Designing a nanobody against a PemK/MazF family toxin

The target was a type II toxin-antitoxin system PemK/MazF family toxin from Bacillales.

Target sequence: MGLEVGDVYWFEVFYPSTNETERRPVLIYEIEGNNVILASFAAISSSEIEDFDGKYDKWKSPIFMWKEAGLSKESFVKSNCLAQVEESAFLDKDFMGSLTRSDFRNAKRKINEFLDSGDDSW

Starting nanobody, numbered sequentially along the chain: QVQLQESGGGLVQAGGSLRLSCAASGNIFSFNPMGWYRQAPGKEREFVAAIRTNGRTDYADSVKGRFTISRDNAKNTVYLQMNSLKPEDTAVYYCASFATGYWGQGTQVTVSS

Predicted structure:
Amino acid sequence: MGLEVGDVYWFEVFYPSTNETERRPVLIYEIEGNNVILASFAAISSSEIEDFDGKYDKWKSPIFMWKEAGLSKESFVKSNCLAQVEESAFLDKDFMGSLTRSDFRNAKRKINEFLDSGDDSW
Amino acid sequence: QVQLQESGGGLVQAGGSLRLSCAASGNIFSFNPMGWYRQAPGKEREFVAAIRTNGRTDYADSVKGRFTISRDNAKNTVYLQMNSLKPEDTAVYYCASFATGYWGQGTQVTVSS
């Protein structure tokens, strides 16, 4: 399996608040054995709708080199929207690209801040 | 493969209580918010309760004050304590994981009047 930290994939993300599944880019944040920790993305044009009242804008980490990551427009990593899946969940998923080292470092820093904060996920 | 398994369903009289359990393989509860959903015959599946990784809980208005969701990370298990049960609570109850779409097989809860 060629899954690497910093990779970006299309993934079907389930949203409990709407009881809907949406196809969205996700970042491979961490791999531990067969377990993968992913973080979701938001496009810049959708941020005000998904955050309903703007509650989680501080957890959005901008992606400066978004074309290199395979994204079609300016995007953010949503550092509070984490999930663990099995590595095998990516066998049939489309690879998009990888974050630059700088963009990944920024996203990782914000994710670590979120994990220390006690704020709400998703 | 992650597996979610519900248990604790059954038949109970109105006003009674049941406690549902959802056990997962692996360490999924550390990163994934978990939820309970229910579906009555001929109706759409509806949200019941959720518990986030920081322990914050959310409830549907129809169960608020009667149902309590909780988690035990050591056992990789999420619970739904259902008190003051009503006939309209009759449904198959499903456990689900956020983002990943993992669902249990469901457990039947029947509340007789």

All structures and binding effects here were predicted rather than measured, and could be mistaken.

1. With the starting nanobody as the template, phenylalanine in place of Ala99 gave a poorer predicted binder. In CDR3, Ala99 had formed a backbone-to-backbone hydrogen bond with target Phe14 and rested against target Trp122. The mutant could not be placed reliably, perhaps because backbones this close left little room for a ring.

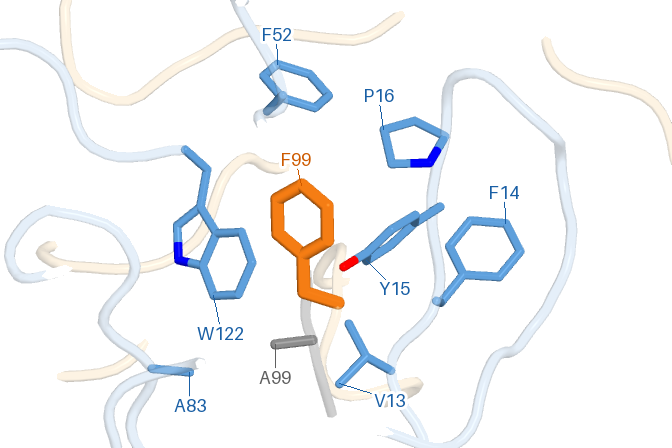
Phenylalanine (orange) in place of Ala99 (gray), with target residues in blue, including Phe14, Pro16 and Trp122. Here and below, any dashes link polar atoms that lie close in one sampled model; only those that persist from model to model count as bonds in the text.

2. Threonine in place of Arg52, together with phenylalanine in place of Ala99, made a much poorer predicted binder. Arg52, in CDR2, had lain against target Asp120 and hydrogen-bonded to the backbone of target Ser121. No dependable pose emerged, but the pair fared worse than Phe99 alone, suggesting that the short threonine added a cost.

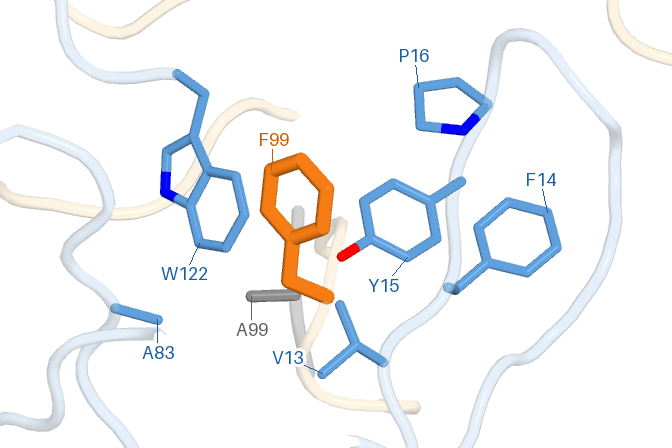
Phenylalanine in place of Ala99, with target Phe14, Tyr15, Pro16 and Trp122.

3. The mutant with leucine in place of Gly101 was a poorer predicted binder. This CDR3 glycine had only grazed target Phe14, and the mutant's position was uncertain. The loop may have needed glycine's small size or backbone freedom.

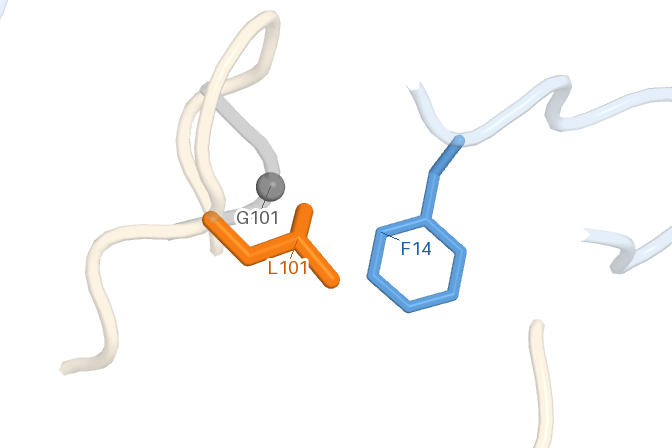
Leucine in place of Gly101, with target Phe14.

4. Aspartate in place of Asn54 produced a far poorer predicted binder. From CDR2, Asn54 had hydrogen-bonded to target Asp120 and to the backbone of target Gly118 and Asp119. No trustworthy complex was obtained. Aspartate resembles asparagine in shape but trades a hydrogen-bond donor for a negative charge, which probably suited this acidic loop badly.

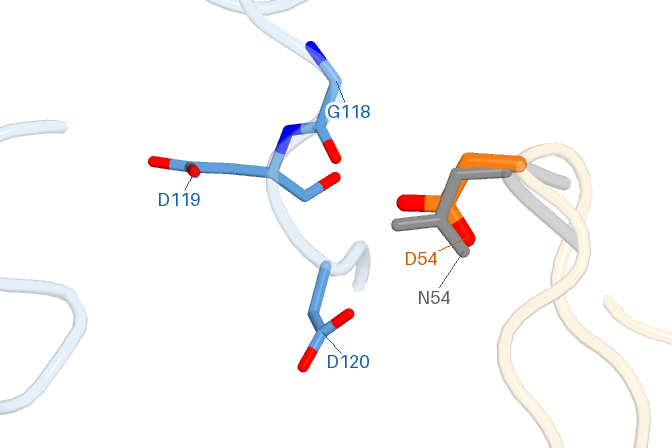
Aspartate in place of Asn54, laid onto the template's pose, with target Gly118, Asp119 and Asp120.

5. Isoleucine in place of Phe31 and valine in place of Thr100 gave a much better predicted binder, which became the template. In CDR1, Phe31 had touched target Ile37, Ala83 and Gln84; Ile31 kept the last two and exchanged Ile37 for Leu82. In CDR3, Thr100 had packed against target Val85, whereas Val100 also reached target Phe11 and Phe41. Valine has a methyl where threonine has a hydroxyl, a plausible advantage in this hydrophobic patch, although neither replacement was tested alone.

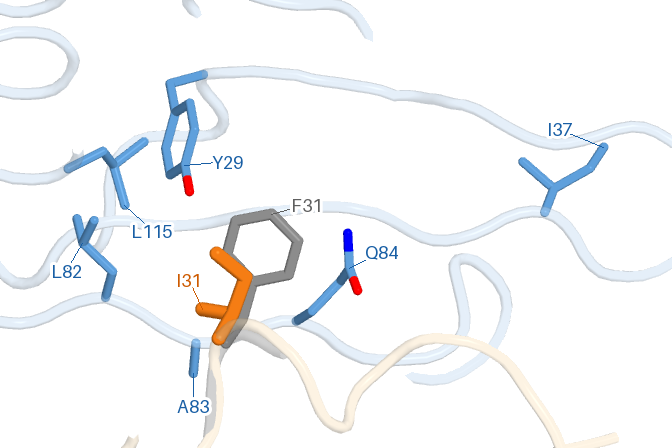
Isoleucine in place of Phe31, with target Ile37, Leu82, Ala83 and Gln84.

6. With arginine in place of Asn27 and leucine in place of Ile28, the nanobody was a much poorer predicted binder. In CDR1, Asn27 had only brushed the target, while Arg27 formed a salt bridge with target Glu32. Leu28 kept isoleucine's contact with target Gln84 and added target Val85. Elsewhere, however, binder Asn54 lost its hydrogen bond to the backbone of target Gly118. These mixed changes did not readily explain so large a decline.

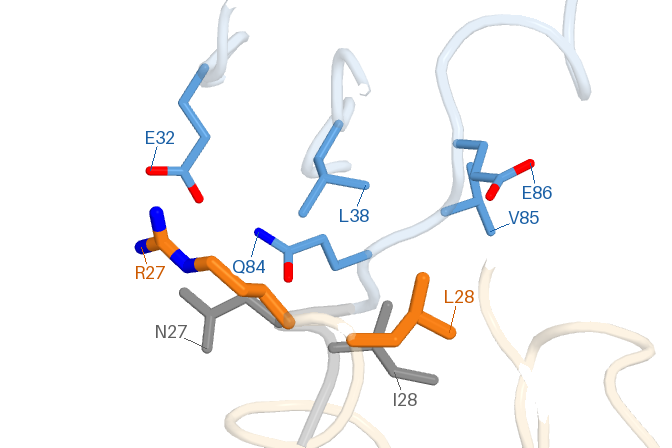
Arginine in place of Asn27 and leucine in place of Ile28, with target Glu32, Leu38, Gln84 and Val85.

7. Methionine in place of Asn32, combined with tyrosine in place of Asn54, yielded a far poorer predicted binder. Asn32, in CDR1, had sat against target Ala83 and hydrogen-bonded to the backbone of target Gln84, while Asn54 had held the target's acidic loop. The mutant had no reliable pose, and the loss of either amide could have been responsible.

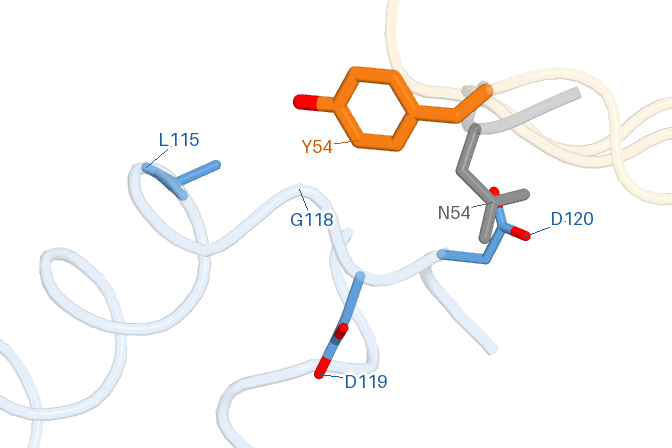
Tyrosine in place of Asn54, with target Leu115, Gly118, Asp119 and Asp120.

8. A mutant carrying leucine in place of Asn32 and serine in place of Val100 was a much poorer predicted binder. Its contacts could not be assigned with confidence. Leucine's side chain cannot hydrogen-bond to target Gln84, and small, polar serine probably offered less than valine to target Phe11, Phe41 and Val85, but the two effects were not separated.

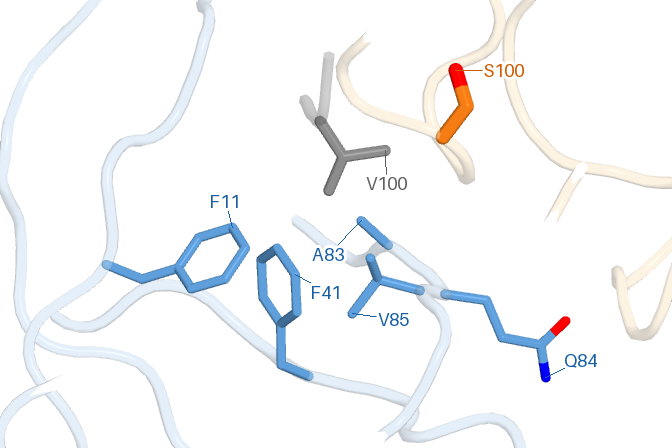
Serine in place of Val100, laid onto the template's pose, with target Phe11, Phe41 and Val85.

9. Threonine in place of Arg52 and tyrosine in place of Phe98 resulted in a far poorer predicted binder. Arginine's hydrogen bond to the backbone of target Ser121 disappeared, leaving Thr52 scarcely in contact. In CDR3, Phe98 had covered target Phe14 and Pro16, but Tyr98 retained only Pro16. Either loss, or both, may have mattered.

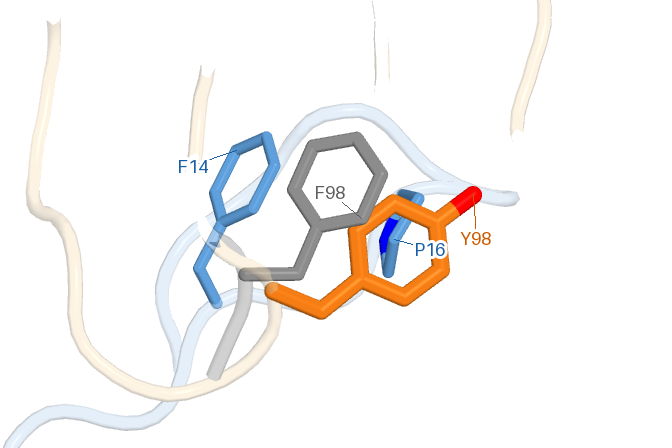
Tyrosine in place of Phe98, with target Phe14 and Pro16.

10. On its own, leucine in place of Asn32 made a much poorer predicted binder. No convincing pose was found. Because leucine is close to asparagine in size, the likely cause was loss of the hydrogen bond to the backbone of target Gln84.

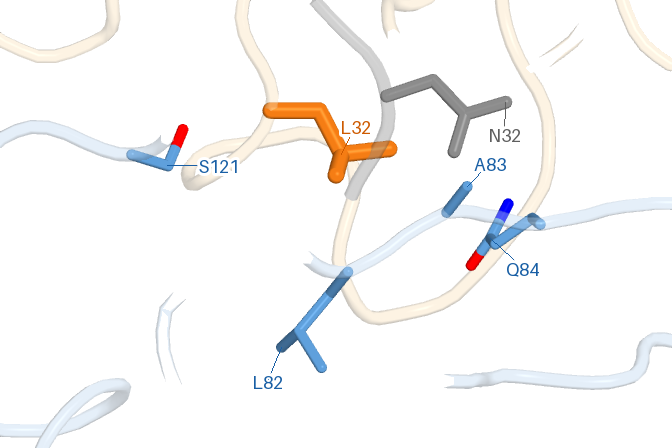
Leucine in place of Asn32, with target Leu82, Ala83, Gln84 and Ser121.

11. Arginine in place of Tyr102 led to a poorer predicted binder. This CDR3 tyrosine had leaned on target Val85 and Glu86, hydrogen-bonding to both the backbone and side chain of the glutamate. Arg102 made a salt bridge with Glu86 instead, and binder Val100 lost contact with target Phe11. A charge pair apparently did not repay the lost packing and hydrogen bonds.

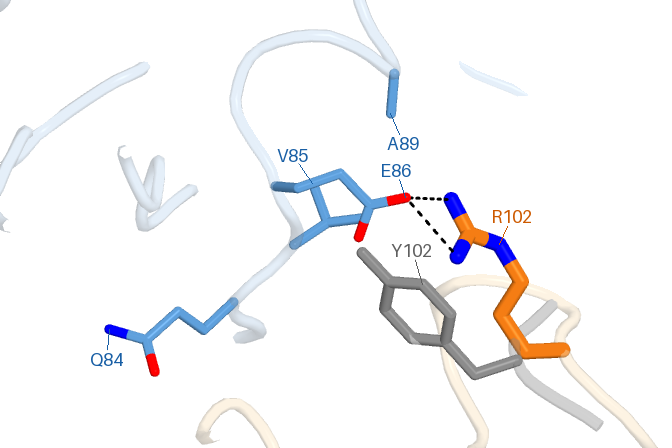
Arginine in place of Tyr102, with target Gln84, Val85, Glu86 and Ala89.

12. With tyrosine in place of Asn32, the mutant was a far poorer predicted binder. Its placement was unresolved. Tyrosine can donate a hydrogen bond, but its hydroxyl probably lay too far out to reproduce asparagine's bond to target Gln84.

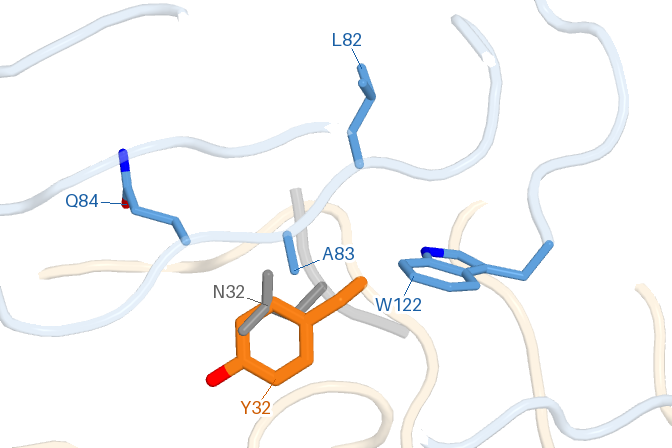
Tyrosine in place of Asn32, with target Leu82, Ala83, Gln84 and Trp122.

13. Tyrosine in place of Ile28 gave a much poorer predicted binder. Ile28 had rested on target Gln84, whereas Tyr28 found no lasting contact, and binder Tyr102 lost its hydrogen bond to the backbone of target Glu86. The ring may have fitted badly and disturbed the neighbouring interface.

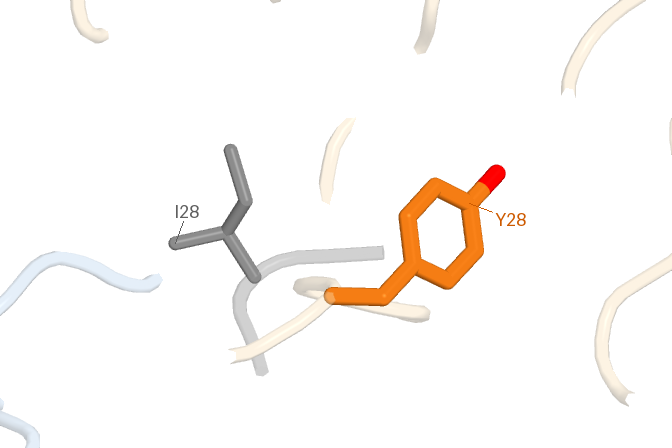
Tyrosine in place of Ile28, with the template laid onto the new pose and no target residue near enough to draw.

14. Phenylalanine in place of Asn32 produced a far poorer predicted binder. It could not be positioned with confidence. Every replacement tried here had fared badly, suggesting that the site beside target Ala83 and Gln84 needed a compact hydrogen-bonding amide.

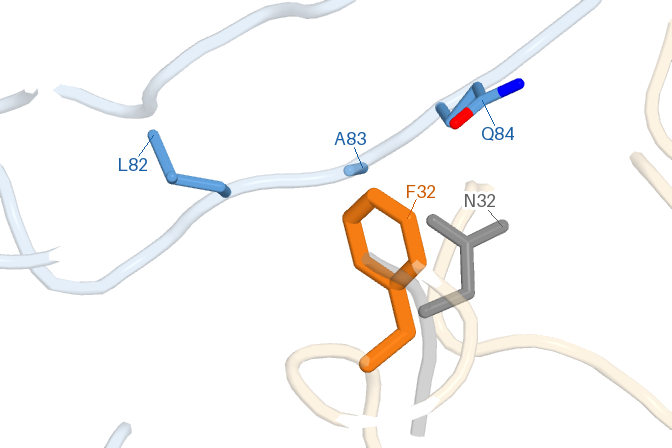
Phenylalanine in place of Asn32, with target Leu82, Ala83 and Gln84.

15. The mutant with tyrosine in place of Arg52 was a better predicted binder and became the template. Tyr52 gave up arginine's hydrogen bond to the backbone of target Ser121 and settled against target Pro16, while binder Arg56 gained a bond to that same serine backbone. Aromatic rings pack well against proline, so the benefit may have come from adding this contact while Ser121 kept a partner.

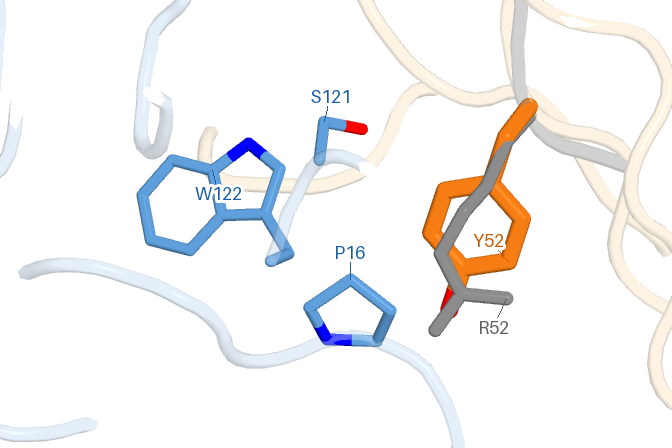
Tyrosine in place of Arg52, with target Pro16, Ser121 and Trp122.

16. Leucine in place of Tyr52 made a much poorer predicted binder. No reliable arrangement of the complex emerged. Hydrophobicity alone seemed insufficient: leucine offered neither tyrosine's flat face for target Pro16 nor arginine's polar reach toward target Ser121.

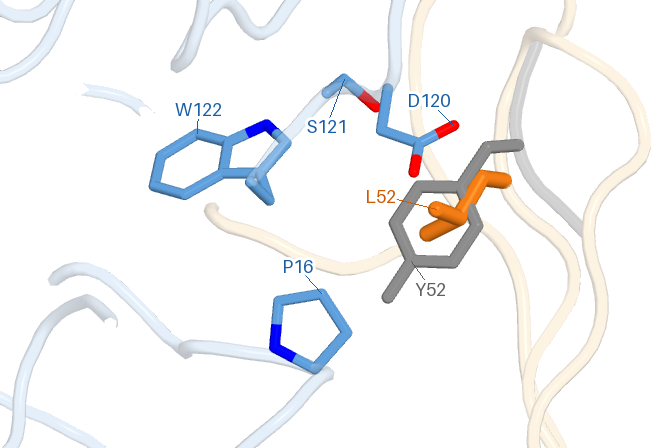
Leucine in place of Tyr52, with target Pro16, Asp120, Ser121 and Trp122.

17. Glycine in place of Ser30 and methionine in place of Ile31 yielded a far poorer predicted binder. Ser30's faint contact with target Gln84 vanished, and Met31 touched only Gln84, where isoleucine had also met target Leu82 and Ala83. Binder Gln1 gained a backbone hydrogen bond to target Glu86, but binder Arg56 and Tyr102 lost bonds to target Ser121 and Glu86, respectively. A looser CDR1 or thinner packing could have contributed.

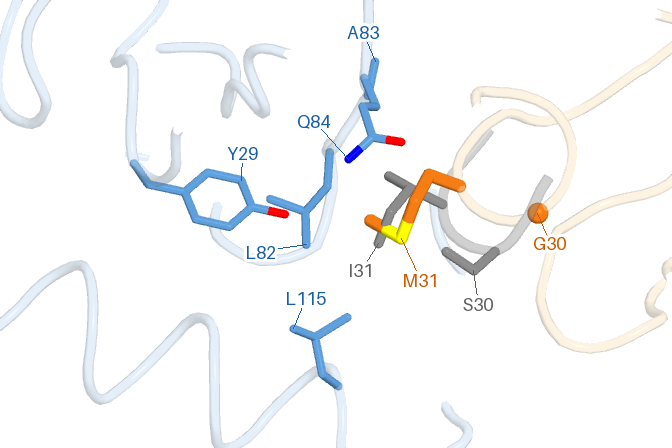
Glycine in place of Ser30 and methionine in place of Ile31, with target Tyr29, Leu82, Ala83 and Gln84.

The best design overall was mutant 15, a much better predicted binder than the starting nanobody, with a confidently modelled interface. It carried isoleucine in place of Phe31, tyrosine in place of Arg52 and valine in place of Thr100.

Final sequence: QVQLQESGGGLVQAGGSLRLSCAASGNIFSINPMGWYRQAPGKEREFVAAIYTNGRTDYADSVKGRFTISRDNAKNTVYLQMNSLKPEDTAVYYCASFAVGYWGQGTQVTVSS

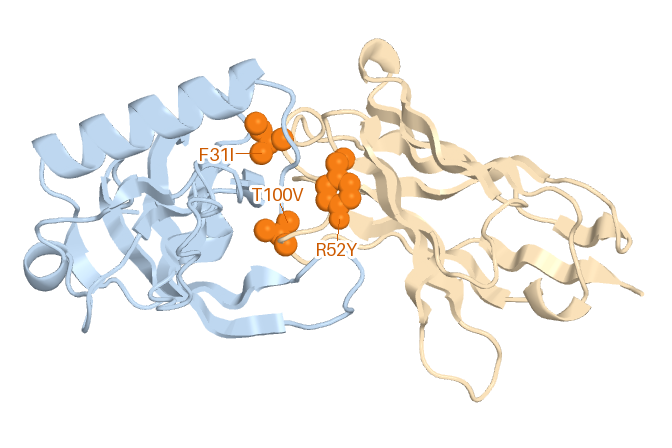
The whole final complex, with the target pale blue, the binder pale orange and the side chains that differ from the start as orange spheres.

For packing, the predictions favored compact, branched hydrophobic side chains at binder positions 31 and 100, introduced as a pair: isoleucine against target Leu82 to Gln84, and valine against target Phe11, Phe41 and Val85. They also favored binder Ile28 beside target Gln84, and tyrosines at binder positions 52 and 102, facing target Pro16 and Glu86, respectively. Binder Tyr37, Phe98 and Trp103 supplied aromatic contacts around target Phe14, though none was tested alone.

For hydrogen bonding, the predictions favored asparagine at binder positions 32 and 54, engaging the target backbone at Gln84 and at Gly118 and Asp119. Binder Arg56, never varied, paired with target Asp120. The changes to avoid were larger or nonpolar side chains at binder position 32, negative charge at 54, tyrosine at 28, leucine and probably threonine at 52, arginine at 102, and added bulk at Ala99 or Gly101.